Antibody variants against a bacterial thioredoxin-like protein

The starting design is an antibody Fv that sits across a helical patch and the neighbouring loops of its target, a bacterial thioredoxin-like fold domain-containing protein.

Target: MIIKVVGTGCARCAEAENIVTTAVRETGGTATVEKVTDLKEMMLLGIMSTPAVVIDGRVMCAGRVPSGREAREWVAGGAAP

Starting design: VH: QVQLQESGPGLVKPSETLSLTCTVSGFSIEYYFWHWVRQAPGKGLEWLGVILDSDLIDYNTPFTSRLTISVDTSKNQFSLKLSSVTAADTAVYYCARAGDMAFEHWGQGTLVTVSS VL: EIVLTQSPDFQSVTPKEKVTITCRASQSVGTILHWYQQKPDQSPKLLIKHASTLHSGIPSRFSGSGSGTDFTLTINSLEAEDAATYYCQQSFTLPFTFGQGTKLEIK

Modelled complex:
């Protein structure tokens, strides 16, 4: 499982990354968390707003910070956006 | 409903800086990508650049040295400055927002003429 | 940078005819290619997104096809109001680029 946290330079992007990283740790998962800071990669992922969370190529949220509960559900295999 | 409206001086002298503002209503500008596009009289459309915030900006290659795009979230506006203008910069300037990767929302456009 | 080349540059057409406009990309853009209509003194209007998806509110006489490098916009029964300039545009990679345009006039 590869989780991409999209966006840079904002408090919301840092918060989203912290929430996702915490969710991976709390679920005992082995998911890899990557930051996406490159504008061209963001456009290729179809991201129209930030922060965004992408799991295995699926956009789970964009333009908002996920809740801790949402992030845990996604990492635990409830991958519906 | 998202509405975009360009504003700024319609006449700019050569060598000076062209400055335009896009006012967005019906939608918060924050955390979305916003674009500038222009069209010289009788010519095609030319993409100028995109901004999300001060860290996420890209400019079309010919404009990297002269173009600045910025956002003012307190006014729900984003802006364009083009320095050292010539007659070749005379165009209708549009602001736009993409939806589903296509430009679904456009301003009405504003003509800027570069002339002495 | 991806160059988009449209054909023809200009076409004079009779109402009710089928009109075909092509767009060729200098390298593959997948299906991330869009079509716009622009009438004099107006902003561009989105017609077709993602090569073939008709945008909301656009008449069904408009259709799009293609993938990779070769794309087609079709107007199946031209109406007088379809006299306009048409542009293709890719958003596959930055910088975004437009075709040079195709002007349709009524005979």
């Amino acid at each position: 499982m590869i989780i991409k946290v999209v966006g840079t330079g904002c408090a919301r992007c840092a918060e989203a990354e912290n929430i996702v990283t915490t969710a991976v740790r709390e679920t005992g998962g082995t998911a890899t968390v990557e930051k996406v800071t490159d504008l061209k990669e963001m456009m290729l992922l179809g991201i129209m707003s930030t922060p965004a969370v992408v799991i295995d190529g699926r956009v789970m949220c964009a333009g908002r910070v996920p809740s801790g509960r949402e992030a845990r559900e996604w990492v635990a295999g409830g991958a519906a956006p | 409903q998202v509405q975009l409206q360009e504003s700024g001086p319609g006449l700019v002298k050569p060598s000076e800086t062209l400055s335009l503002t896009c006012t967005v209503s019906g939608f918060s500008i924050e955390y979305y990508f916003w674009h500038w596009v222009r069209q010289a009289p009788g010519k095609g459309l030319e993409w100028l650049g995109v901004i999300l915030d001060s860290d996420l900006i890209d400019y079309n290659t010919p404009f990297t040295s002269r173009l600045t795009i910025s956002v003012d979230t307190s006014k729900n506006q984003f802006s364009l400055k083009l320095s050292s203008v010539t007659a070749a910069d005379t165009a209708v300037y549009y602001c736009a927002r993409a939806g589903d990767m296509a430009f679904e929302h456009w301003g009405q456009g504003t003509l800027v003429t570069v002339s002495s | 940078e991806i160059v988009l080349t449209q054909s023809p540059d200009f076409q004079s057409v009779t109402p009710k005819e089928k009109v075909t406009i092509t767009c060729r990309a200098s390298q593959s853009v997948g299906t991330i290619l869009h079509w716009y209509q622009q009438k004099p003194d107006q902003s561009p209007k989105l017609l077709i997104k993602h090569a073939s998806t008709l945008h909301s509110g656009i008449p069904s006489r408009f259709s799009g096809s293609g993938s990779g490098t070769d794309f087609t916009l079709t107007i199946n029964s031209l109406e007088a109001e379809d006299a306009a300039t048409y542009y293709c545009q890719q958003s596959f990679t930055l910088p975004f680029t437009f075709g040079q345009g195709t002007k349709l006039e009524i005979k």

All structures and binding outcomes here are computational estimates, and none has been measured. Numbering is sequential along each chain. Binder residues are marked VH or VL, and the rest belong to the target.

In CDR-H1, VH Y31 lies against R12 and forms a backbone hydrogen bond with T50, while VH Y32 meets S49. VH F33 nestles among L39, M43, I47 and M48, with a backbone hydrogen bond to M48. VH L56 touches M42, and VH M101 covers G46 and M48. In CDR-L3, VL F92 rests on L44, VL L94 on L39, K40 and M43, and VL F96 on M43. Each round mutates the best design so far, the incumbent, and is judged against it.

Q: What does L to V at position 52 of VH do?

A: Computed binding goes down. VH L52 only grazes T50, and the valine variant cannot be placed reliably on the target, so the contacts do not explain the loss. The starting design stays.

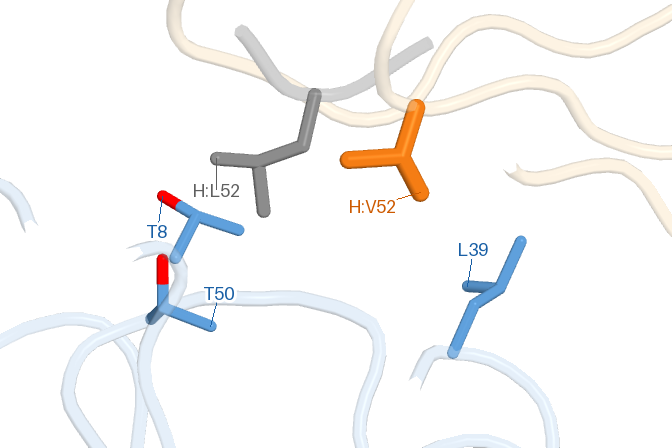
L to V at VH position 52, with the old side chain gray, the new one orange and target T8, L39 and T50 blue. The close-ups each come from a single predicted structure, whose polar contacts are dashed; the text counts only contacts that most of the models share.

Q: What about Y to N at position 32 of VH, with F to N at position 92 of VL?

A: Predicted affinity decreases, and the pair is dropped. The rings lay against S49 and L44 respectively, and the variant's placement is uncertain. Small polar side chains may cover these surfaces poorly, but neither mutation can be blamed alone.

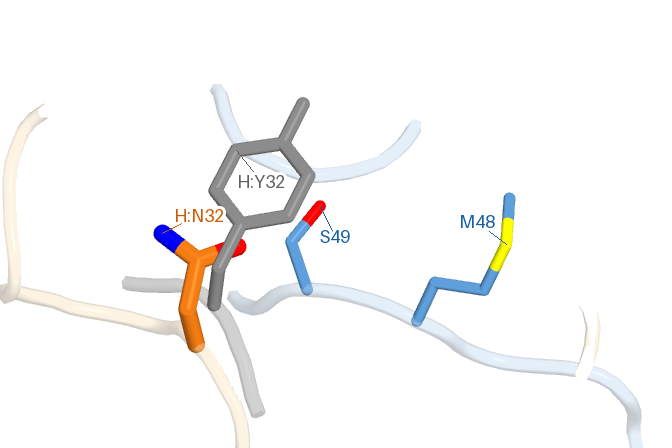
Y to N at VH position 32, beside target M48 and S49.

Q: How does I to R at position 32 of VL fare?

A: Computed binding goes up, and this variant becomes the incumbent. The isoleucine in CDR-L1 had no consistent contact, whereas arginine hydrogen-bonds to the backbone of M43 and L44. These lie near the end of a helix, where exposed carbonyl oxygens probably suit a long, positively charged donor.

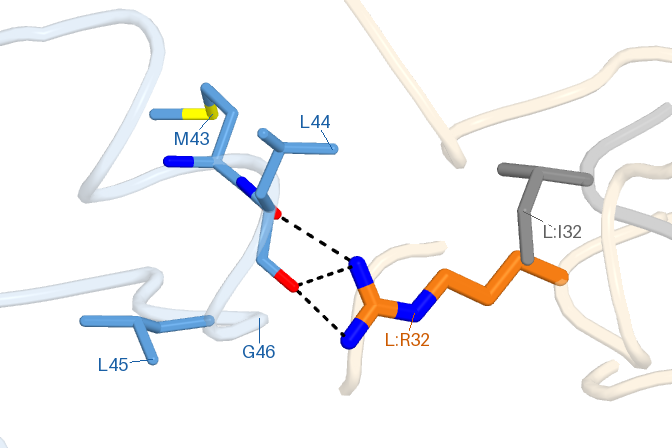
I to R at VL position 32, with target M43, L44, L45 and G46.

Q: What follows from Y to T at both positions 31 and 32 of VH?

A: Predicted affinity decreases sharply, so the incumbent stays. VH T31 keeps the backbone bond to T50 but loses C10 and R12, both of which the tyrosine touches in the incumbent. VH T32 still meets S49. This points toward position 31, although the pair does not isolate it.

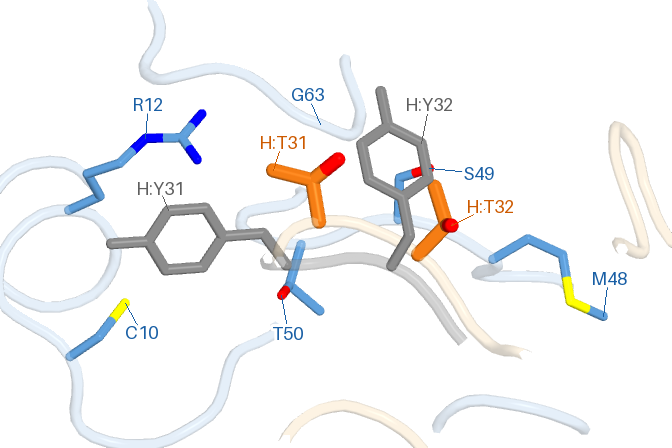
Y to T at VH positions 31 and 32, near target C10, R12, S49 and T50.

Q: And Y to E at position 31 of VH, with F to D at position 92 of VL?

A: The pair is predicted to destabilize the complex greatly and is set aside. No dependable arrangement emerges. Glutamate might seem a partner for R12, but replacing the rings on C10, R12 and L44 with acids plausibly sacrifices packing and puts charge against nonpolar surface.

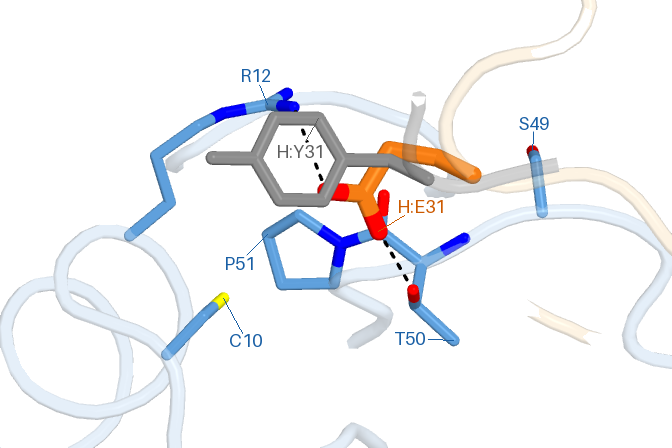
Y to E at VH position 31, near target C10, R12 and T50.

Q: What does Y to V at position 31 of VH do alone?

A: Computed binding goes down, and tyrosine stays. Like threonine, valine preserves the backbone bond to T50 and gives up C10 and R12. A short hydrophobic side chain apparently cannot reach them.

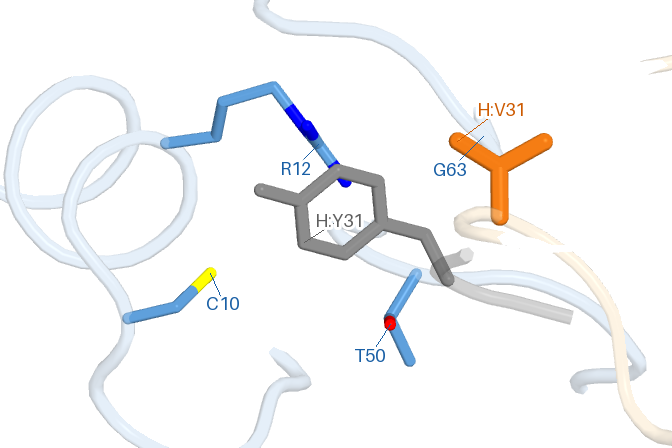
Y to V at VH position 31, with target C10, R12, T50 and G63.

Q: What about Y to W at position 31 of VH?

A: Predicted affinity is about the same, leaving the incumbent in place. Tryptophan loses C10 but retains R12 and the bond to T50. This suggests that the useful feature is an aromatic face against the arginine, a common pairing at interfaces.

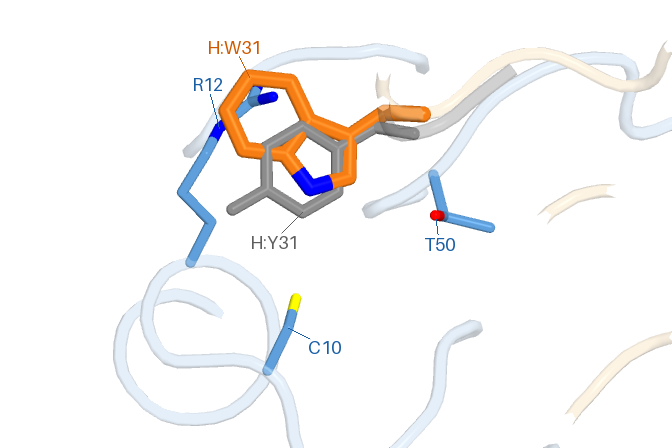
Y to W at VH position 31, with target C10, R12 and T50.

Q: How does the complex respond to F to P at position 33 of VH?

A: Computed binding goes down steeply, and the mutation is discarded. In the incumbent the ring contacts L39, M43 and M48, while proline only brushes M48. CDR-H2 contacts shift as well: VH L52 gains M42, VH L56 trades M42 for T37, and VH D55 bonds to the G9 backbone. These apparently cannot offset the lost hydrophobic packing, and proline may also strain the loop.

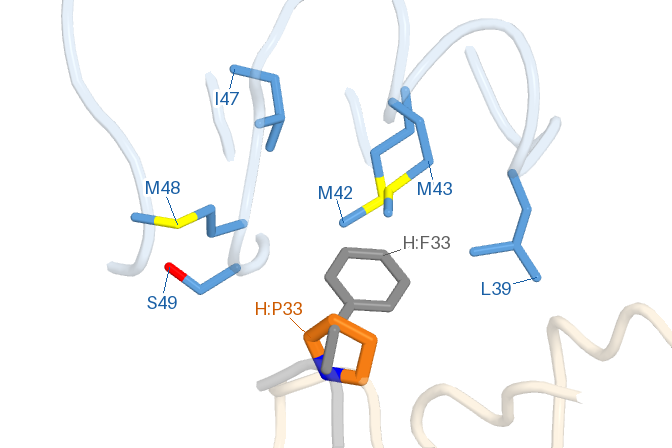
F to P at VH position 33, among target L39, M42, M43 and M48.

Q: What does L to V at position 52 of VH do with VL R32 present?

A: Predicted affinity decreases, this time by a large margin, so leucine stays. In this incumbent it sits against T50, whereas valine only skims T8, L39 and T50. The shorter side chain probably leaves the space underfilled.

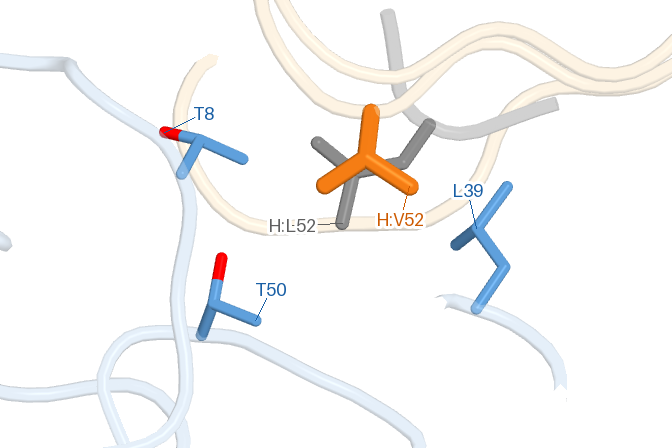
L to V at VH position 52, near target T8, L39 and T50.

Q: What comes of L to F at position 94 of VL?

A: The mutation is predicted to destabilize the complex and is not kept. Phenylalanine touches L39 and M43 just as leucine does, but nearby VL F92 loses L44. The extra bulk may displace its neighbour in the loop.

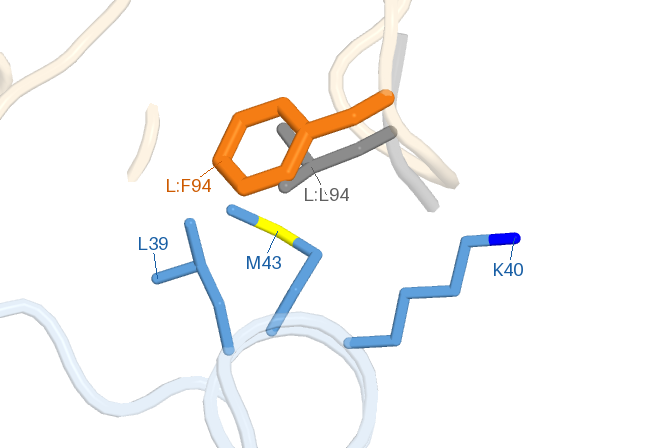
L to F at VL position 94, with target L39, K40 and M43.

Q: How about Y to W at position 32 and D to Y at position 100, both in VH?

A: Computed binding goes down, and the incumbent holds. VH W32 adds M48 to the S49 contact, and VH Y100, like the aspartate, hardly reaches M48. VH F33 gains M42 while VH L52 loses T50. Added contacts need not help, and these do not show which mutation is responsible.

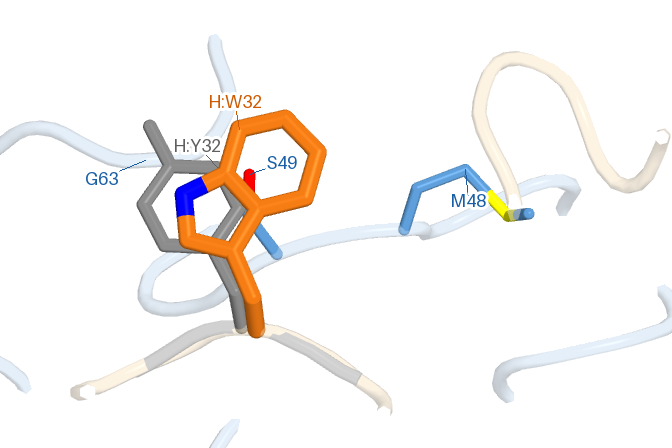
Y to W at VH position 32, with target M48, S49 and G63.

Q: What happens with R to Y at position 32 and T to K at position 93, both in VL?

A: Predicted affinity decreases greatly, and neither is kept. The variant has no trustworthy binding geometry. Removing the arginine that bonds to M43 and L44 is a likely cause, since VL T93 had no regular contact, but the lysine may contribute too.

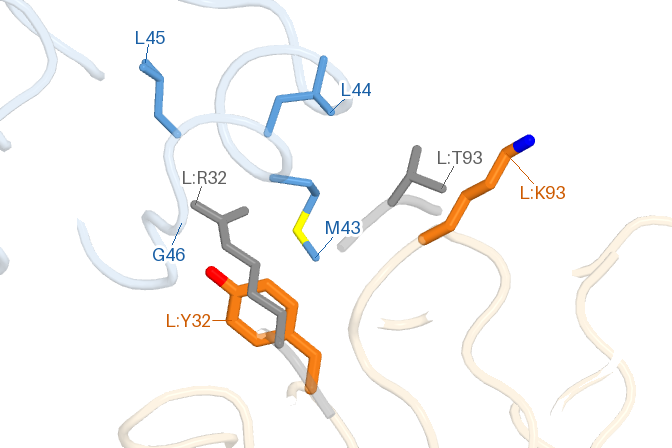
R to Y at VL position 32 and T to K at VL position 93, with target M43, L44, L45 and G46.

Q: And F to D at position 33 with M to K at position 101, both in VH?

A: Computed binding goes far down, and the pair is dropped. The original side chains together cover L39, M43, G46 and M48. The variant's position is unresolved, but burying charges on this nonpolar patch would be expected to be costly.

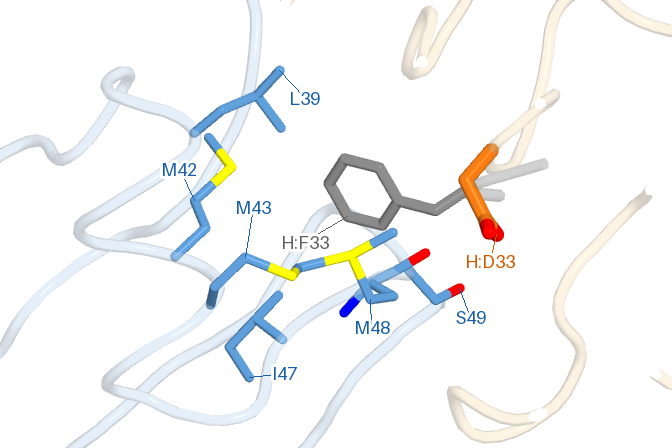
F to D at VH position 33, among target L39, M43, I47 and M48.

Q: What about F to I at position 33 of VH, with F to L at position 92 of VL?

A: The pair is predicted to stabilize the complex, and both join VL R32 in the incumbent. VH I33 gives up L39 and M43 but stays against M48, forming the backbone bond to it also seen in the starting design. VL L92 keeps L44. VH L52 moves from T50 to T8 and M42, VH L56 loses M42, and VH D55 hydrogen-bonds to T8. Smaller hydrophobic side chains may let the loops settle better, though neither mutation earns the credit alone.

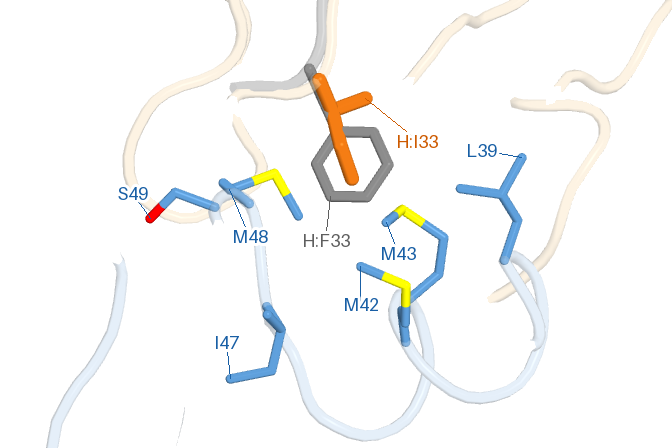
F to I at VH position 33, among target L39, M42, M43 and M48.

Q: What does Y to P at position 32 of VH do?

A: Predicted affinity decreases sharply, so tyrosine stays. It now lies against M48 and S49, while the proline variant cannot be positioned with confidence. Besides removing the ring, proline may distort the backbone between the two residues that bond to T50 and M48.

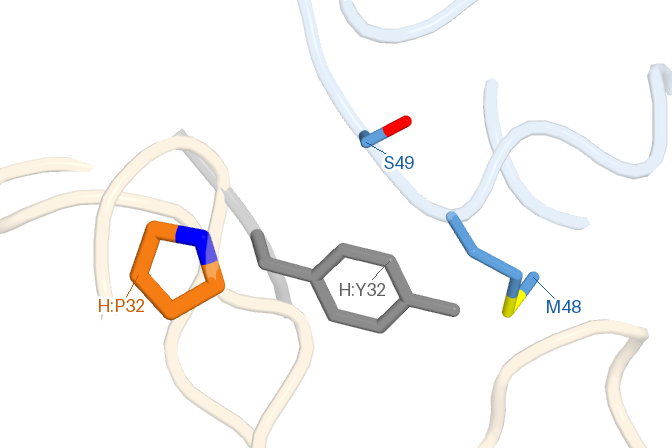
Y to P at VH position 32, laid onto the earlier design's pose, with target M48 and S49.

Q: How does D to S at position 55 of VH fare?

A: Computed binding is essentially unchanged, and the incumbent remains. Aspartate touches and hydrogen-bonds to T8, which serine scarcely reaches. That bond seems to add little, perhaps because water can replace it.

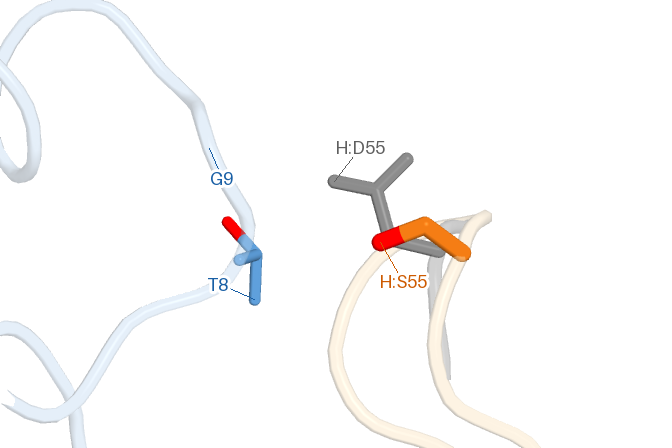
D to S at VH position 55, with target T8 and G9.

Q: What comes of S to T at position 91 of VL?

A: Predicted affinity increases, and the mutation is carried forward. Both side chains make only glancing contact with M43, so the effect looks indirect. VH D58 gains a salt bridge with K40 and VH M101 reaches M43, while VH D55 lets go of T8 and VL R32 loses its packing against L44 but keeps its hydrogen bonds. The added methyl group may subtly adjust how the Fv sits.

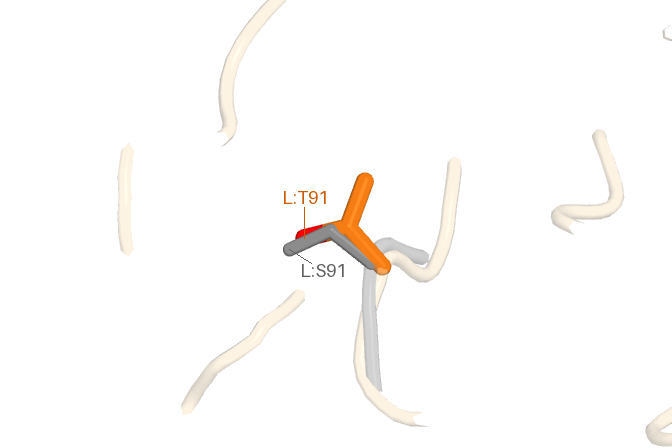
S to T at VL position 91, with no target residue close enough to be drawn.

Q: What about Y to F at position 31 of VH?

A: Predicted affinity holds about level, and tyrosine is retained. Phenylalanine keeps C10, R12 and the backbone bond to T50, so the hydroxyl appears dispensable.

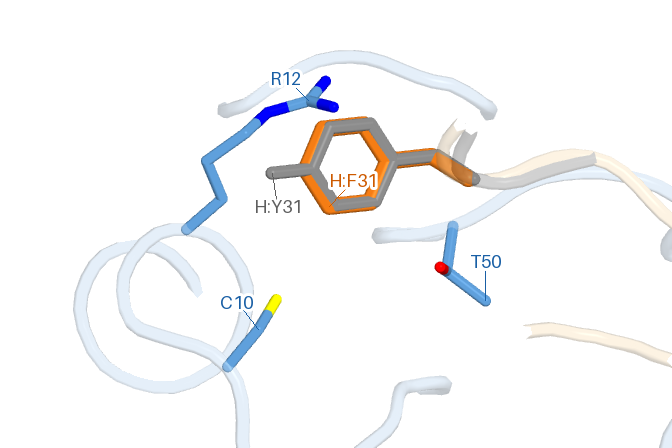
Y to F at VH position 31, with target C10, R12 and T50.

The best design across these rounds carries F to I at position 33 of VH and, in VL, I to R at position 32, S to T at position 91 and F to L at position 92. Its computed binding is far better than the starting design's, and its interface is modelled with confidence.

Final design: VH: QVQLQESGPGLVKPSETLSLTCTVSGFSIEYYIWHWVRQAPGKGLEWLGVILDSDLIDYNTPFTSRLTISVDTSKNQFSLKLSSVTAADTAVYYCARAGDMAFEHWGQGTLVTVSS VL: EIVLTQSPDFQSVTPKEKVTITCRASQSVGTRLHWYQQKPDQSPKLLIKHASTLHSGIPSRFSGSGSGTDFTLTINSLEAEDAATYYCQQTLTLPFTFGQGTKLEIK

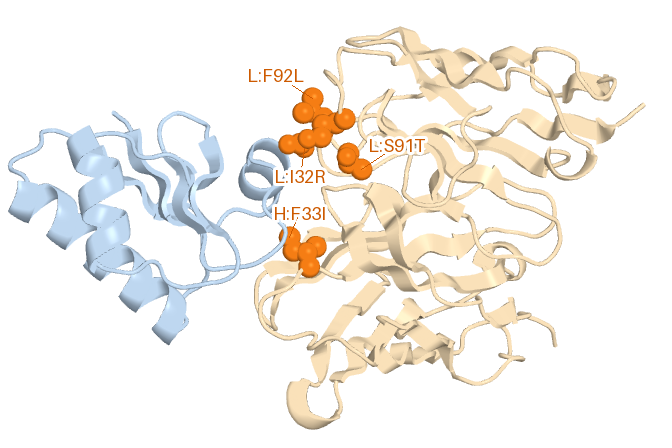
The final complex, with the target pale blue, the binder pale orange and side chains that differ from the start as orange spheres.

Against this target, the predictions favor an aromatic ring at VH 31 beside R12, with tyrosine, phenylalanine and tryptophan about equal. They favor a CDR-H1 backbone that bonds to T50 and M48, with tyrosine kept at VH 32, and an arginine at VL 32 bonding to the backbone of M43 and L44.

Around L39, M42, M43, L44 and M48, they favor hydrophobic side chains of fitting size: leucine at VH 52 and VL 94, and isoleucine at VH 33 together with leucine at VL 92. VH L56, VH M101 and VL F96 complete that surface in the model, though none is tested alone. Threonine is preferred to serine at VL 91 and comes with a salt bridge from VH D58 to K40.

The predictions argue against short side chains at VH 31 and 52, proline at VH 32 or 33, and a bulkier ring at VL 94. On the evidence of paired mutations only, they also discourage replacing the hydrophobic contacts with charged or small polar residues.